# Pairing strands with a Tat pathway signal protein

The target is a Tat pathway signal protein from Hyphomicrobiales, or possibly one domain of it. The Tat pathway is known for carrying folded proteins across membranes.

Target sequence: MNKVEAAGESCRTYFLIENQKGESWRSLKLDLFALDTDGVAAKRLAVEVGPVPGRKTLIKLFDFPGLNCSRLGRVLLNDVLACEGAAGSREDCLSAVETASRIDAVSFAK

The site is mostly strands. Residues 11 to 19, 55 to 61 and 97 to 101 of the target offer greasy side chains such as Phe15, Leu16, Ile17 and Val97, with charged ones among them or nearby: Glu18, Lys56, Glu98 and Arg102.

The binder is an 80-residue minibinder. Its first strand (residues 6 to 10) and second strand (62 to 65) pair with target strands through backbone hydrogen bonds, and its third helix lies alongside.

Starting design: GPPPAIVIRHFPGMGPESLRRLLERLREYVEREGDEAAARFAEELEEGLAELDALEEGEPFSFEMDQVQSALYRKVEEEQ

Structure prediction before any mutation:
């Protein structure tokens, strides 16, 4: 058995995604890293959070499989893999996204 | 530079419990203030929680809030 797999537990997290402008985004695909409490990259997820209608806020749920929530130290937004209905380049999309964490025990950074 | 278009906030932990607590706080707010928009938000959130409870692992979940609901969310959860 591969000992690096978690003990069958997932860490389900919620993200609140607020579109502060009137322009809707048809797609916004995020490249997320979950770092464990030792700072080691434990899981990587590419998640589609769109569509994100203008001036709306979404609550989205994502599972980090094989990662106990007590072991989750930080979520990192590594890159924006795709965006539609917004800025003209992927670099512009990344700069248009700000991250924050509601709970201090687990940070969310860019 | 210009302000960001998208703000993403992370809710670590046991997701459904956080939303149930939001629903509880919204209901308390409705009782205190008689706010009709908050009452509608609580009804929609209750429906969303029922949908969430029915999800299988890996199924997508999304719950949408308009500007009024987002302001109520912040008032009840993030700022107090």
């Amino acid at each position: 058995m591969n000992k690096v797999e978690a003990a069958g537990e997932s860490c389900r997290t919620y993200f609140l995604i607020e579109n502060q402008k009137g322009e809707s985004w048809r797609s916004l695909k995020l490249d997320l890293f979950a770092l464990d409490t030792d700072g080691v990259a434990a899981k990587r997820l590419a998640v589609e959070v769109g569509p994100v209608p203008g001036r709306k806020t979404l609550i989205k749920l994502f599972d980090f499989p094989g990662l106990n929530c007590s072991r989750l130290g930080r979520v990192l937004l590594n890159d924006v893999l795709a965006c539609e209905g917004a800025a003209g380049s992927r670099e512009d999309c990344l700069s248009a996204v700000e991250t924050a964490s509601r709970i201090d025990a687990v940070s969310f950074a860019k | 530079g210009p302000p960001p278009a998208i703000v993403i906030r992370h809710f670590p932990g046991m997701g459904p419990e956080s939303l149930r607590r939001l629903l509880e706080r919204l209901r308390e707010y409705v009782e205190r203030e008689g706010d009709e928009a908050a009452a509608r938000f609580a009804e929609e959130l209750e429906e969303g929680l029922a949908e969430l409870d029915a999800l299988e692992e890996g199924e997508p979940f999304s719950f949408e809030m308009d500007q009024v609901q987002s302001a109520l969310y912040r008032k009840v959860e993030e700022e107090q």

Everything here is computed: both the structures and the verdicts on binding come from predicted interfaces, and nothing has been measured. Each mutant is compared with the reference, meaning the best design so far.

## Val7 to Arg, His10 to Phe

Q: Both swaps sit on the first strand. Val7 lies on the target's Gln20 and pairs with the backbone of Glu18; His10 packs on the target's Phe15 and Val75. True or false: this mutant is predicted to outperform the reference.

A: False; the two are predicted to tie, and the reference stays. Yet the contacts grow. Arg7 forms a salt bridge with the target's Glu98, and Phe10 reaches a wide greasy patch including Phe15, Leu72, Val106 and Phe108. The contacts don't explain why this brings no gain.

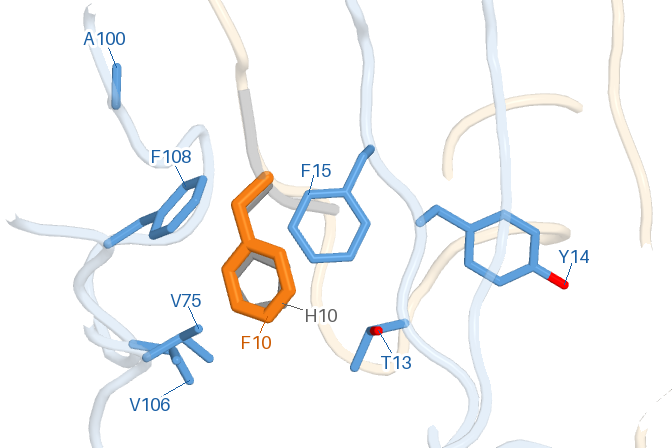
His10 to Phe, with the old side chain in gray, the new one in orange and target residues including Phe15, Val75 and Phe108 in blue. Only one of the repeated predictions is pictured each time, with dashes for its possible hydrogen bonds; the description keeps to bonds found in a majority of the models.

## Phe11 to Ile, Glu64 to Phe

Q: Phe11, in the loop after the first strand, packs on the target's Leu16 and pairs with the backbone of Tyr14. Glu64, on the second strand, holds a salt bridge with the target's Lys56 and packs on Leu58. Should this mutant be considered a predicted downgrade?

A: No, it is essentially a lateral move in the predictions, so the reference stays. Ile11 keeps both of its predecessor's contacts. Phe64 gives up the salt bridge but packs on the target's Pro53 and Leu58, so greasy contact may make up for the lost charge pair.

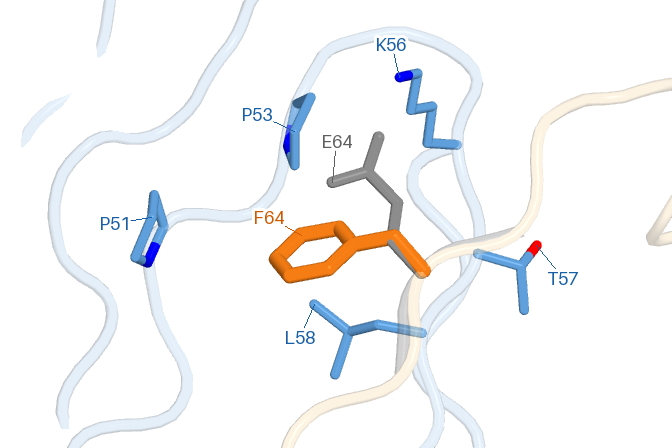
Glu64 to Phe, near the target's Pro53, Lys56 and Leu58.

## Arg9 to Glu, Glu64 to Asn, Arg74 to Phe

Q: Arg9 on the first strand and Arg74 on the third helix both form salt bridges with the target's Glu18, while Glu64 pairs with Lys56. Is this mutant predicted to bind more tightly or more loosely than the reference?

A: Far more loosely, by prediction, and the reference stays. The model can't place the mutant reliably, so there are no new contacts to read. A likely factor is charge: Glu9 would bring a negative side chain toward the negative Glu18. The three swaps can't be separated, though.

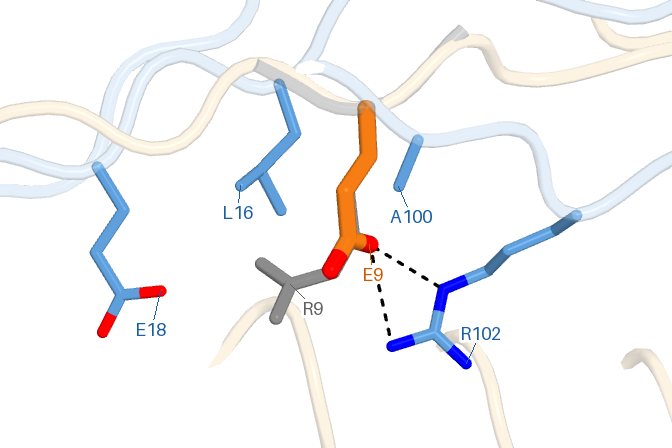
Arg9 to Glu, near the target's Leu16, Glu18 and Arg102.

## Ile8 to Tyr, Tyr73 to Asn

Q: Ile8, mid-strand, packs on the target's Phe15, Ile17, Leu30 and Val97. Tyr73, on the third helix, packs on the target's Leu16. If this mutant were built, would it be expected to beat the reference?

A: Probably not; it is predicted to fall far short, and the reference stays. Again no dependable pose emerges. Tyrosine is bulkier and more polar than isoleucine, which may suit this greasy spot poorly, but the loss of the aromatic ring at 73 could matter too.

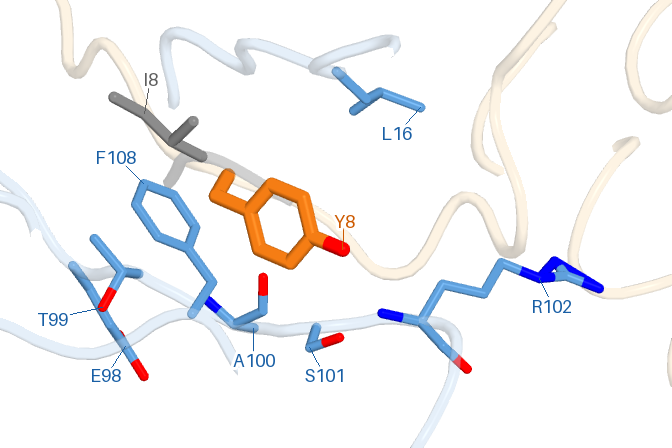
Ile8 to Tyr, with the mutant laid onto the earlier design's pose, near the target's Leu16, Glu98 and Phe108.

## Ile6 to Phe, Gln67 to Phe, Glu78 to Phe

Q: Ile6 starts the first strand, packing on the target's Asn19, Trp25, Leu28 and Val97. On the third helix, Gln67 packs on Arg55, and Glu78 has no steady target contact. True or false: this triple mutant is predicted to outperform the reference.

A: False; it is predicted to underperform, and the reference stays. Phe6 keeps every old contact and adds the target's Val52, and Phe78 packs on the target's Arg102. Phe67, however, only grazes Arg55. The contacts don't clearly account for the drop.

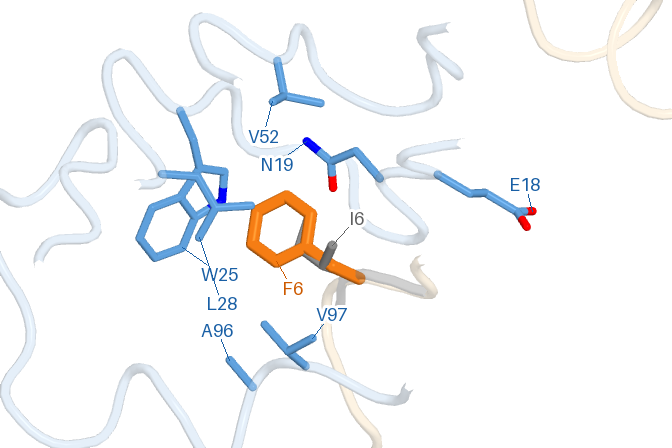
Ile6 to Phe, near the target's Trp25, Leu28, Val52 and Val97.

## Pro4 to Phe, Leu52 to Asn, Phe63 to Gly

Q: Pro4, in the leading loop, packs on the target's Glu98. Leu52, on the second helix, packs on Tyr14. Phe63, on the second strand, packs on Ile59 and pairs with its backbone. Is this mutant a predicted downgrade?

A: Yes, and a large one; the reference stays. The model settles on no trustworthy arrangement. Two of the swaps strip out greasy side chains, which probably weakens the apolar contact with Tyr14 and Ile59, though no single swap can be blamed.

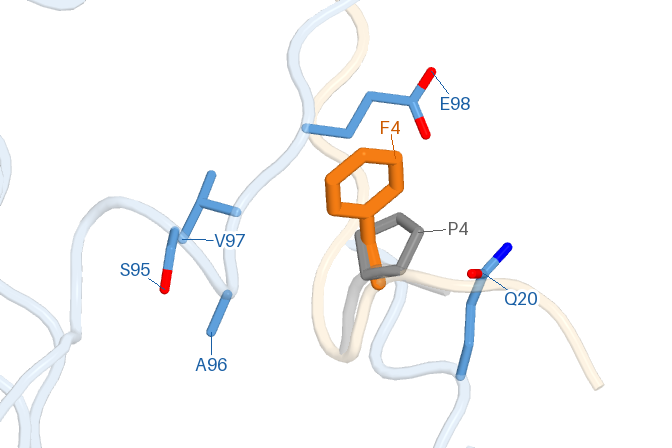
Pro4 to Phe, near the target's Gln20, Ala96 and Glu98.

## His10 to Phe, Ser70 to Ala, Tyr73 to Phe

Q: His10 to Phe returns with new partners. His10 packs on the target's Phe15 and Val75; on the third helix, Ser70 hydrogen-bonds to Thr57 and Tyr73 packs on Leu16. Is this mutant predicted to bind more tightly or more loosely?

A: More tightly than the reference, by prediction, so all three swaps carry forward. Phe10 again spreads over the target's Phe15, Leu72, Val75, Val106 and Phe108. Ala70 trades its hydrogen bond for packing on Thr57, and Phe73 adds Ile59. More apolar surface probably helps, but the credit is shared.

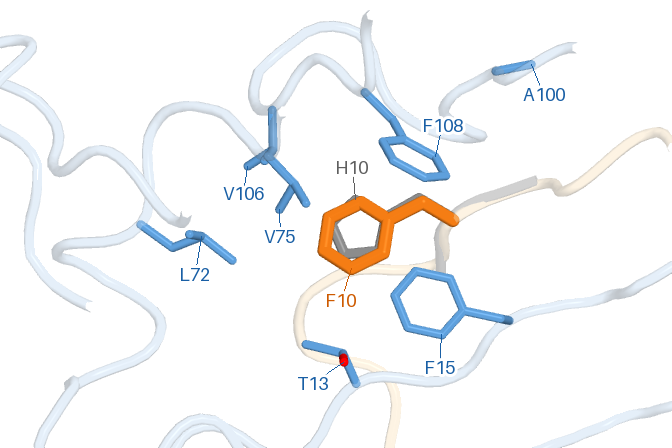
His10 to Phe, near the target's Phe15, Leu72, Val75 and Phe108.

## Ala5 to Lys, Val7 to Ile, Gln67 to Ile

Q: Ala5 pairs with the backbones of the target's Gln20 and Ala96. Val7 packs on Gln20, and Gln67 on Arg55. Assuming this mutant were built, would it be expected to beat the reference?

A: Probably not; it is predicted to fall short, and the reference stays. Lys5 gains a salt bridge with the target's Glu98 but loses the backbone bond to Ala96. Ile7 behaves like valine, and Ile67 hardly meets Arg55. The lost strand pairing may outweigh the new charge pair.

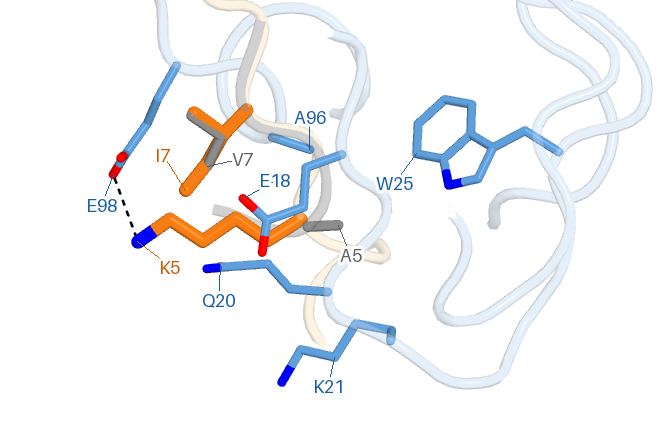
Ala5 to Lys and Val7 to Ile, near the target's Glu18, Gln20, Ala96 and Glu98.

## Glu64 to Lys, Ala70 to Leu

Q: Glu64 makes its salt bridge with the target's Lys56 and packs on Leu58. Ala70, on the third helix, packs on Thr57. True or false: this mutant is predicted to outperform the reference.

A: False; it is predicted to underperform, and the reference stays. Leu70 touches the target's Thr57 and also Glu18, while Lys64 still packs on Lys56 and Leu58 without the salt bridge. Two positive side chains now sit together, a likely cost that phenylalanine at 64 did not bring.

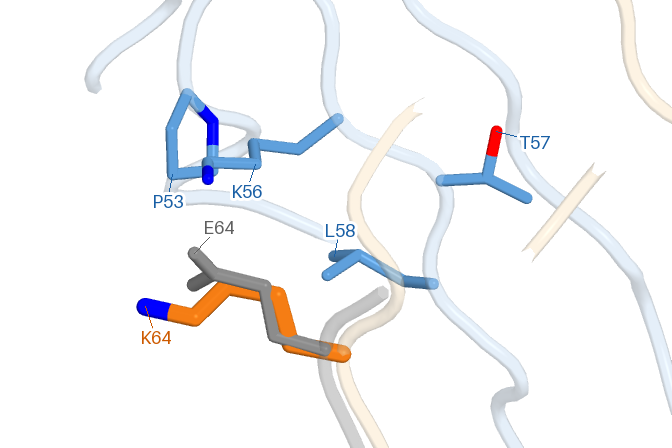
Glu64 to Lys, near the target's Pro53, Lys56 and Leu58.

## Ile6 to Tyr, Met65 to Gln, Glu78 to Asp

Q: Ile6 packs on the target's Asn19, Trp25, Leu28 and Val97. Met65, on the second strand, packs on Thr57 and Ile59, and Glu78 only brushes Arg102. Should this mutant be considered a predicted downgrade?

A: Yes, a severe one, and the reference stays. No reliable pose is found. Tyr6 and Gln65 each put a more polar side chain where a greasy one met the target, which may be part of the trouble.

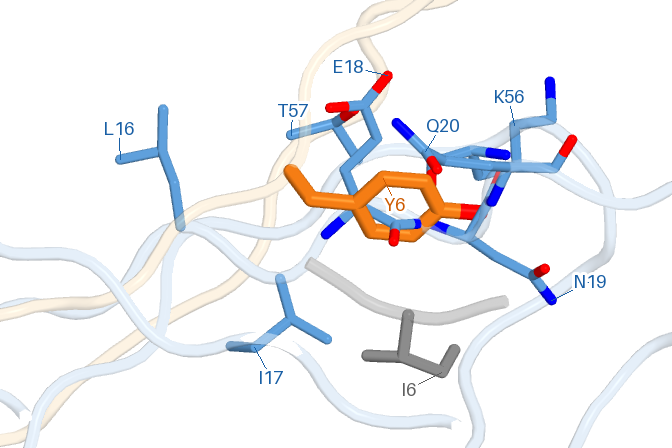
Ile6 to Tyr, with the mutant laid onto the earlier design's pose, near the target's Ile17, Glu18 and Asn19.

## Ile6 to Thr, Ile8 to Lys, Met65 to Tyr

Q: Ile6 still covers the target's Trp25, Leu28 and Val97. Ile8 now packs on Phe15, Ile17, Val97 and Phe108, and Met65 on Thr57 and Ile59. Is this mutant predicted to bind more tightly or more loosely?

A: Far more loosely, by prediction, leaving the reference in place. The modelled pose is again unreliable. Lys8 would set a positive charge among four apolar target residues, a likely penalty, though the other swaps may contribute.

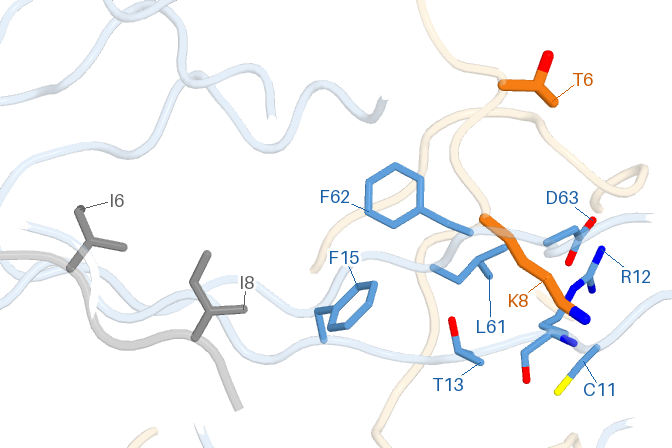
Ile8 to Lys and Ile6 to Thr, with the mutant laid onto the earlier design's pose, near the target's Thr13, Phe15 and Leu61.

## Pro3 to Asp, Phe11 to Tyr, Leu55 to Glu

Q: All three positions are in loops. Pro3 grazes the target's Lys21, Phe11 packs on Tyr14, Leu16 and Arg102, and Leu55 skims Leu61. If this mutant were built, would it be expected to beat the reference?

A: Most likely, yes; it is predicted to be better, and all three swaps carry forward. Asp3 forms a salt bridge with the target's Lys21. Tyr11 keeps its predecessor's contacts, and its backbone gains a hydrogen bond to Thr13. Glu55 has no steady contact. The new charge pair is a plausible help, not an isolated one.

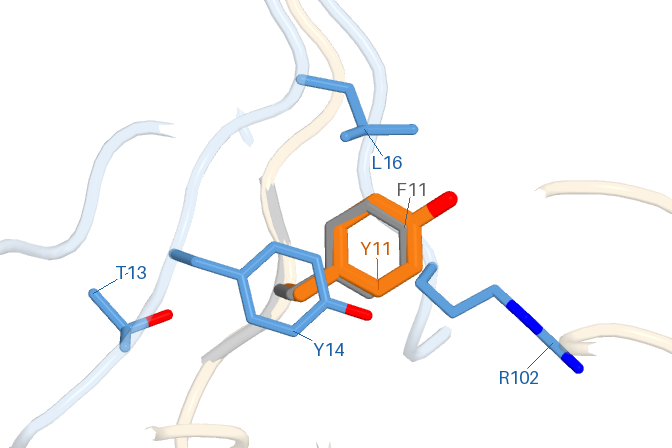
Phe11 to Tyr, near the target's Thr13, Tyr14, Leu16 and Arg102.

## Ile6 to Glu, Arg9 to Lys, Met14 to Ile

Q: Ile6 packs on the target's Trp25, Leu28 and Val97. Arg9 packs on Ala100 and pairs with the backbone of Leu16, and Met14, in the loop, packs on Tyr14 and Ile103. True or false: this mutant is predicted to outperform the reference.

A: False; it is predicted to underperform badly, and the reference stays. The binder shifts on the target. Glu6 ends up near the target's Glu98, Lys9 pairs with Glu18 instead of Leu16, and Ile14 loses its backbone bonds to Tyr14. Like charges at Glu6 and Glu98 probably contribute.

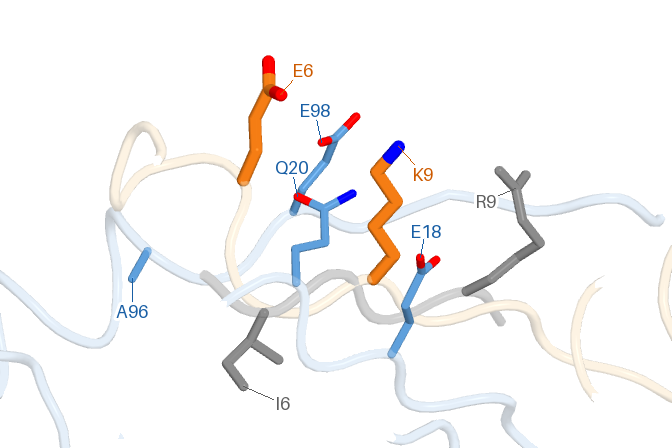
Ile6 to Glu and Arg9 to Lys, with the old binder laid onto the new pose, near the target's Glu18, Gln20 and Glu98.

## Ile6 to Leu, Glu64 to Asp, Arg74 to Lys

Q: These swaps preserve character: greasy for greasy, acid for acid, base for base. Ile6 fills its usual spot by the target's Trp25 and Leu28, Glu64 pairs with Lys56, and Arg74 lightly touches Leu16, Glu18 and Thr57. Is this mutant a predicted downgrade?

A: Yes, a large one, and the reference stays. The model yields no confident placement, so the contacts can't explain the fall. Size may matter here, since charge and polarity hardly change.

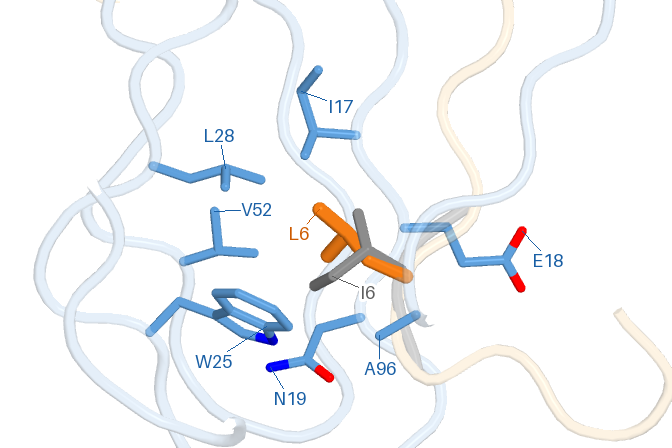
Ile6 to Leu, near the target's Asn19, Trp25, Leu28 and Val52.

## Met14 to Phe, Phe61 to Tyr

Q: Met14 packs on the target's Tyr14 and Ile103 and pairs with the backbone of Tyr14. Phe61, in the loop before the second strand, packs on Ile59 and Leu61. Is this mutant predicted to bind more tightly or more loosely?

A: More loosely, by prediction, so the reference stays. Phe14 loses all those contacts and merely skims the target's Arg12. Tyr61 holds on to Leu61 but drops Ile59. The bulkier ring at 14 may not fit where methionine did.

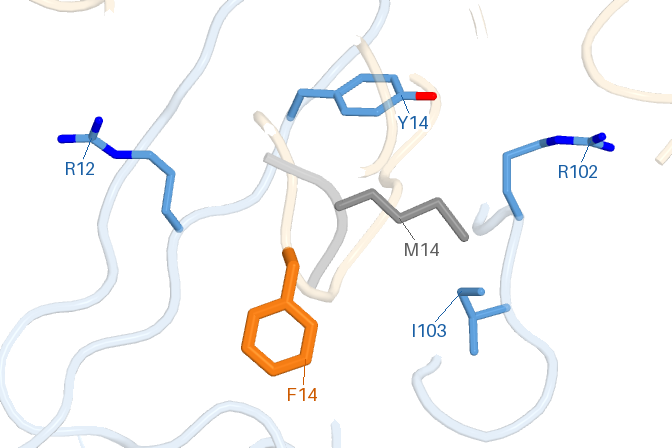
Met14 to Phe, near the target's Arg12, Tyr14 and Ile103.

## Arg9 to His, Pro12 to Asn, Glu64 to His

Q: Arg9 packs on the target's Ala100 and pairs with Leu16, Pro12 packs on Ile103 and Val106, and Glu64 pairs with Lys56. Assuming this mutant were built, would it be expected to beat the reference?

A: Probably not; it is predicted to fall far short, and the reference stays. His9 keeps the backbone pairing and hydrogen-bonds to the target's Glu18. Asn12 has only glancing contact, and His64 loses the salt bridge. Polar Asn12 probably suits Ile103 and Val106 less well than proline does.

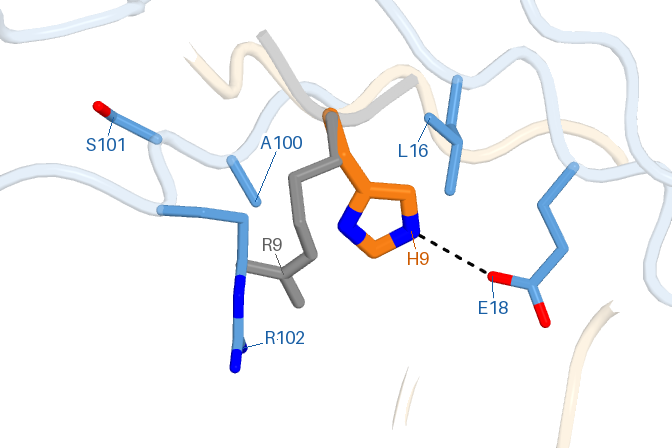
Arg9 to His, near the target's Leu16, Glu18 and Ala100.

## Asp3 to Asn, Val7 to Arg

Q: Asp3 holds its salt bridge with the target's Lys21. Val7 packs on Gln20 and pairs with the backbone of Glu18. True or false: this mutant is predicted to outperform the reference.

A: True; it is predicted to outperform it, and both swaps carry forward. Asn3 barely meets Lys21, so that salt bridge is gone. Arg7 keeps the backbone pairing, hydrogen-bonds to the target's Gln20 and forms a salt bridge with Glu98. That opposite-charge pair is the likelier source of the gain, though the swaps are not tested apart.

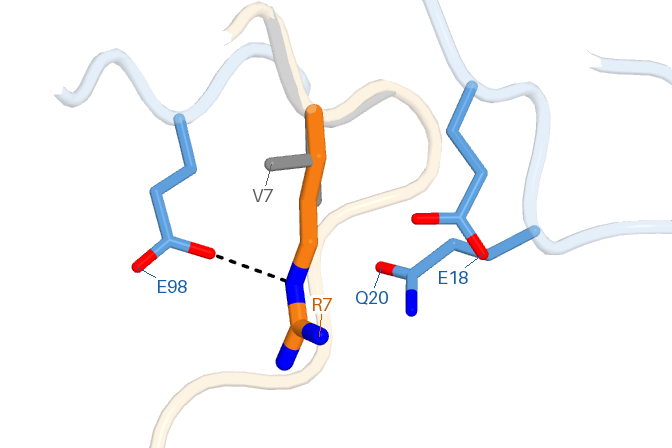
Val7 to Arg, near the target's Glu18, Gln20 and Glu98.

## The best design overall

This last mutant is the overall best, predicted to be far better than the starting design. It carries Asn3, Arg7, Phe10, Tyr11, Glu55, Ala70 and Phe73.

Final design: GPNPAIRIRFYPGMGPESLRRLLERLREYVEREGDEAAARFAEELEEGLAELDAEEEGEPFSFEMDQVQAALFRKVEEEQ

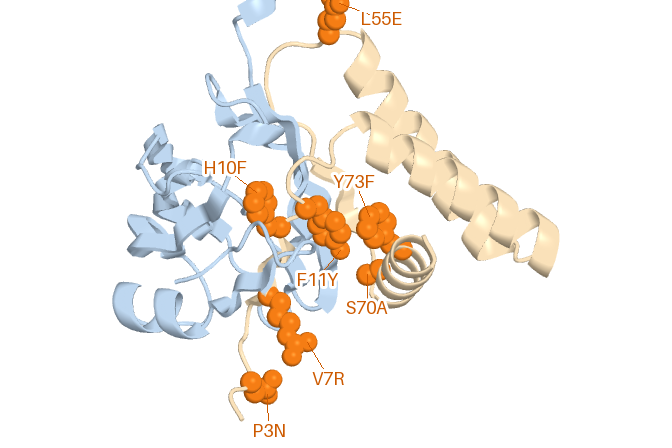
The whole final complex, with the target in pale blue, the binder in pale orange and the side chains that differ from the start as orange spheres.

## What this target wants from a binder

The predictions favor a first strand that pairs with the target's backbone and presents greasy side chains to its apolar patches. Isoleucine is the safest choice at 6 and 8: every mutant that changes either one is predicted to be worse, usually by far, though always with other swaps alongside. Position 10 favors phenylalanine, which reaches Phe15, Val75 and Phe108, although it only ties in its first pairing.

Charges should answer the target's own. Arginine at 7 can meet Glu98, but its two trials give a tie and a gain. Arginine at 9 outlasts glutamate, lysine and histidine, each tested in company. Glutamate at 64 suits Lys56; phenylalanine there ties in one pairing, while lysine, asparagine, aspartate and histidine all appear in losing mutants.

Around these strands, the predictions favor methionine at 14, proline at 12, an aromatic ring at 11 and phenylalanine at 73 beside a small alanine at 70. Position 3 is less settled, since both aspartate and asparagine appear in improved designs.

What to avoid, then, is charge or extra polarity in the greasy spots under 6 and 8, like charges facing Glu18, Lys56 or Glu98, and new side chains that cost the backbone pairing. Because most swaps arrived together, these are leanings to test one at a time.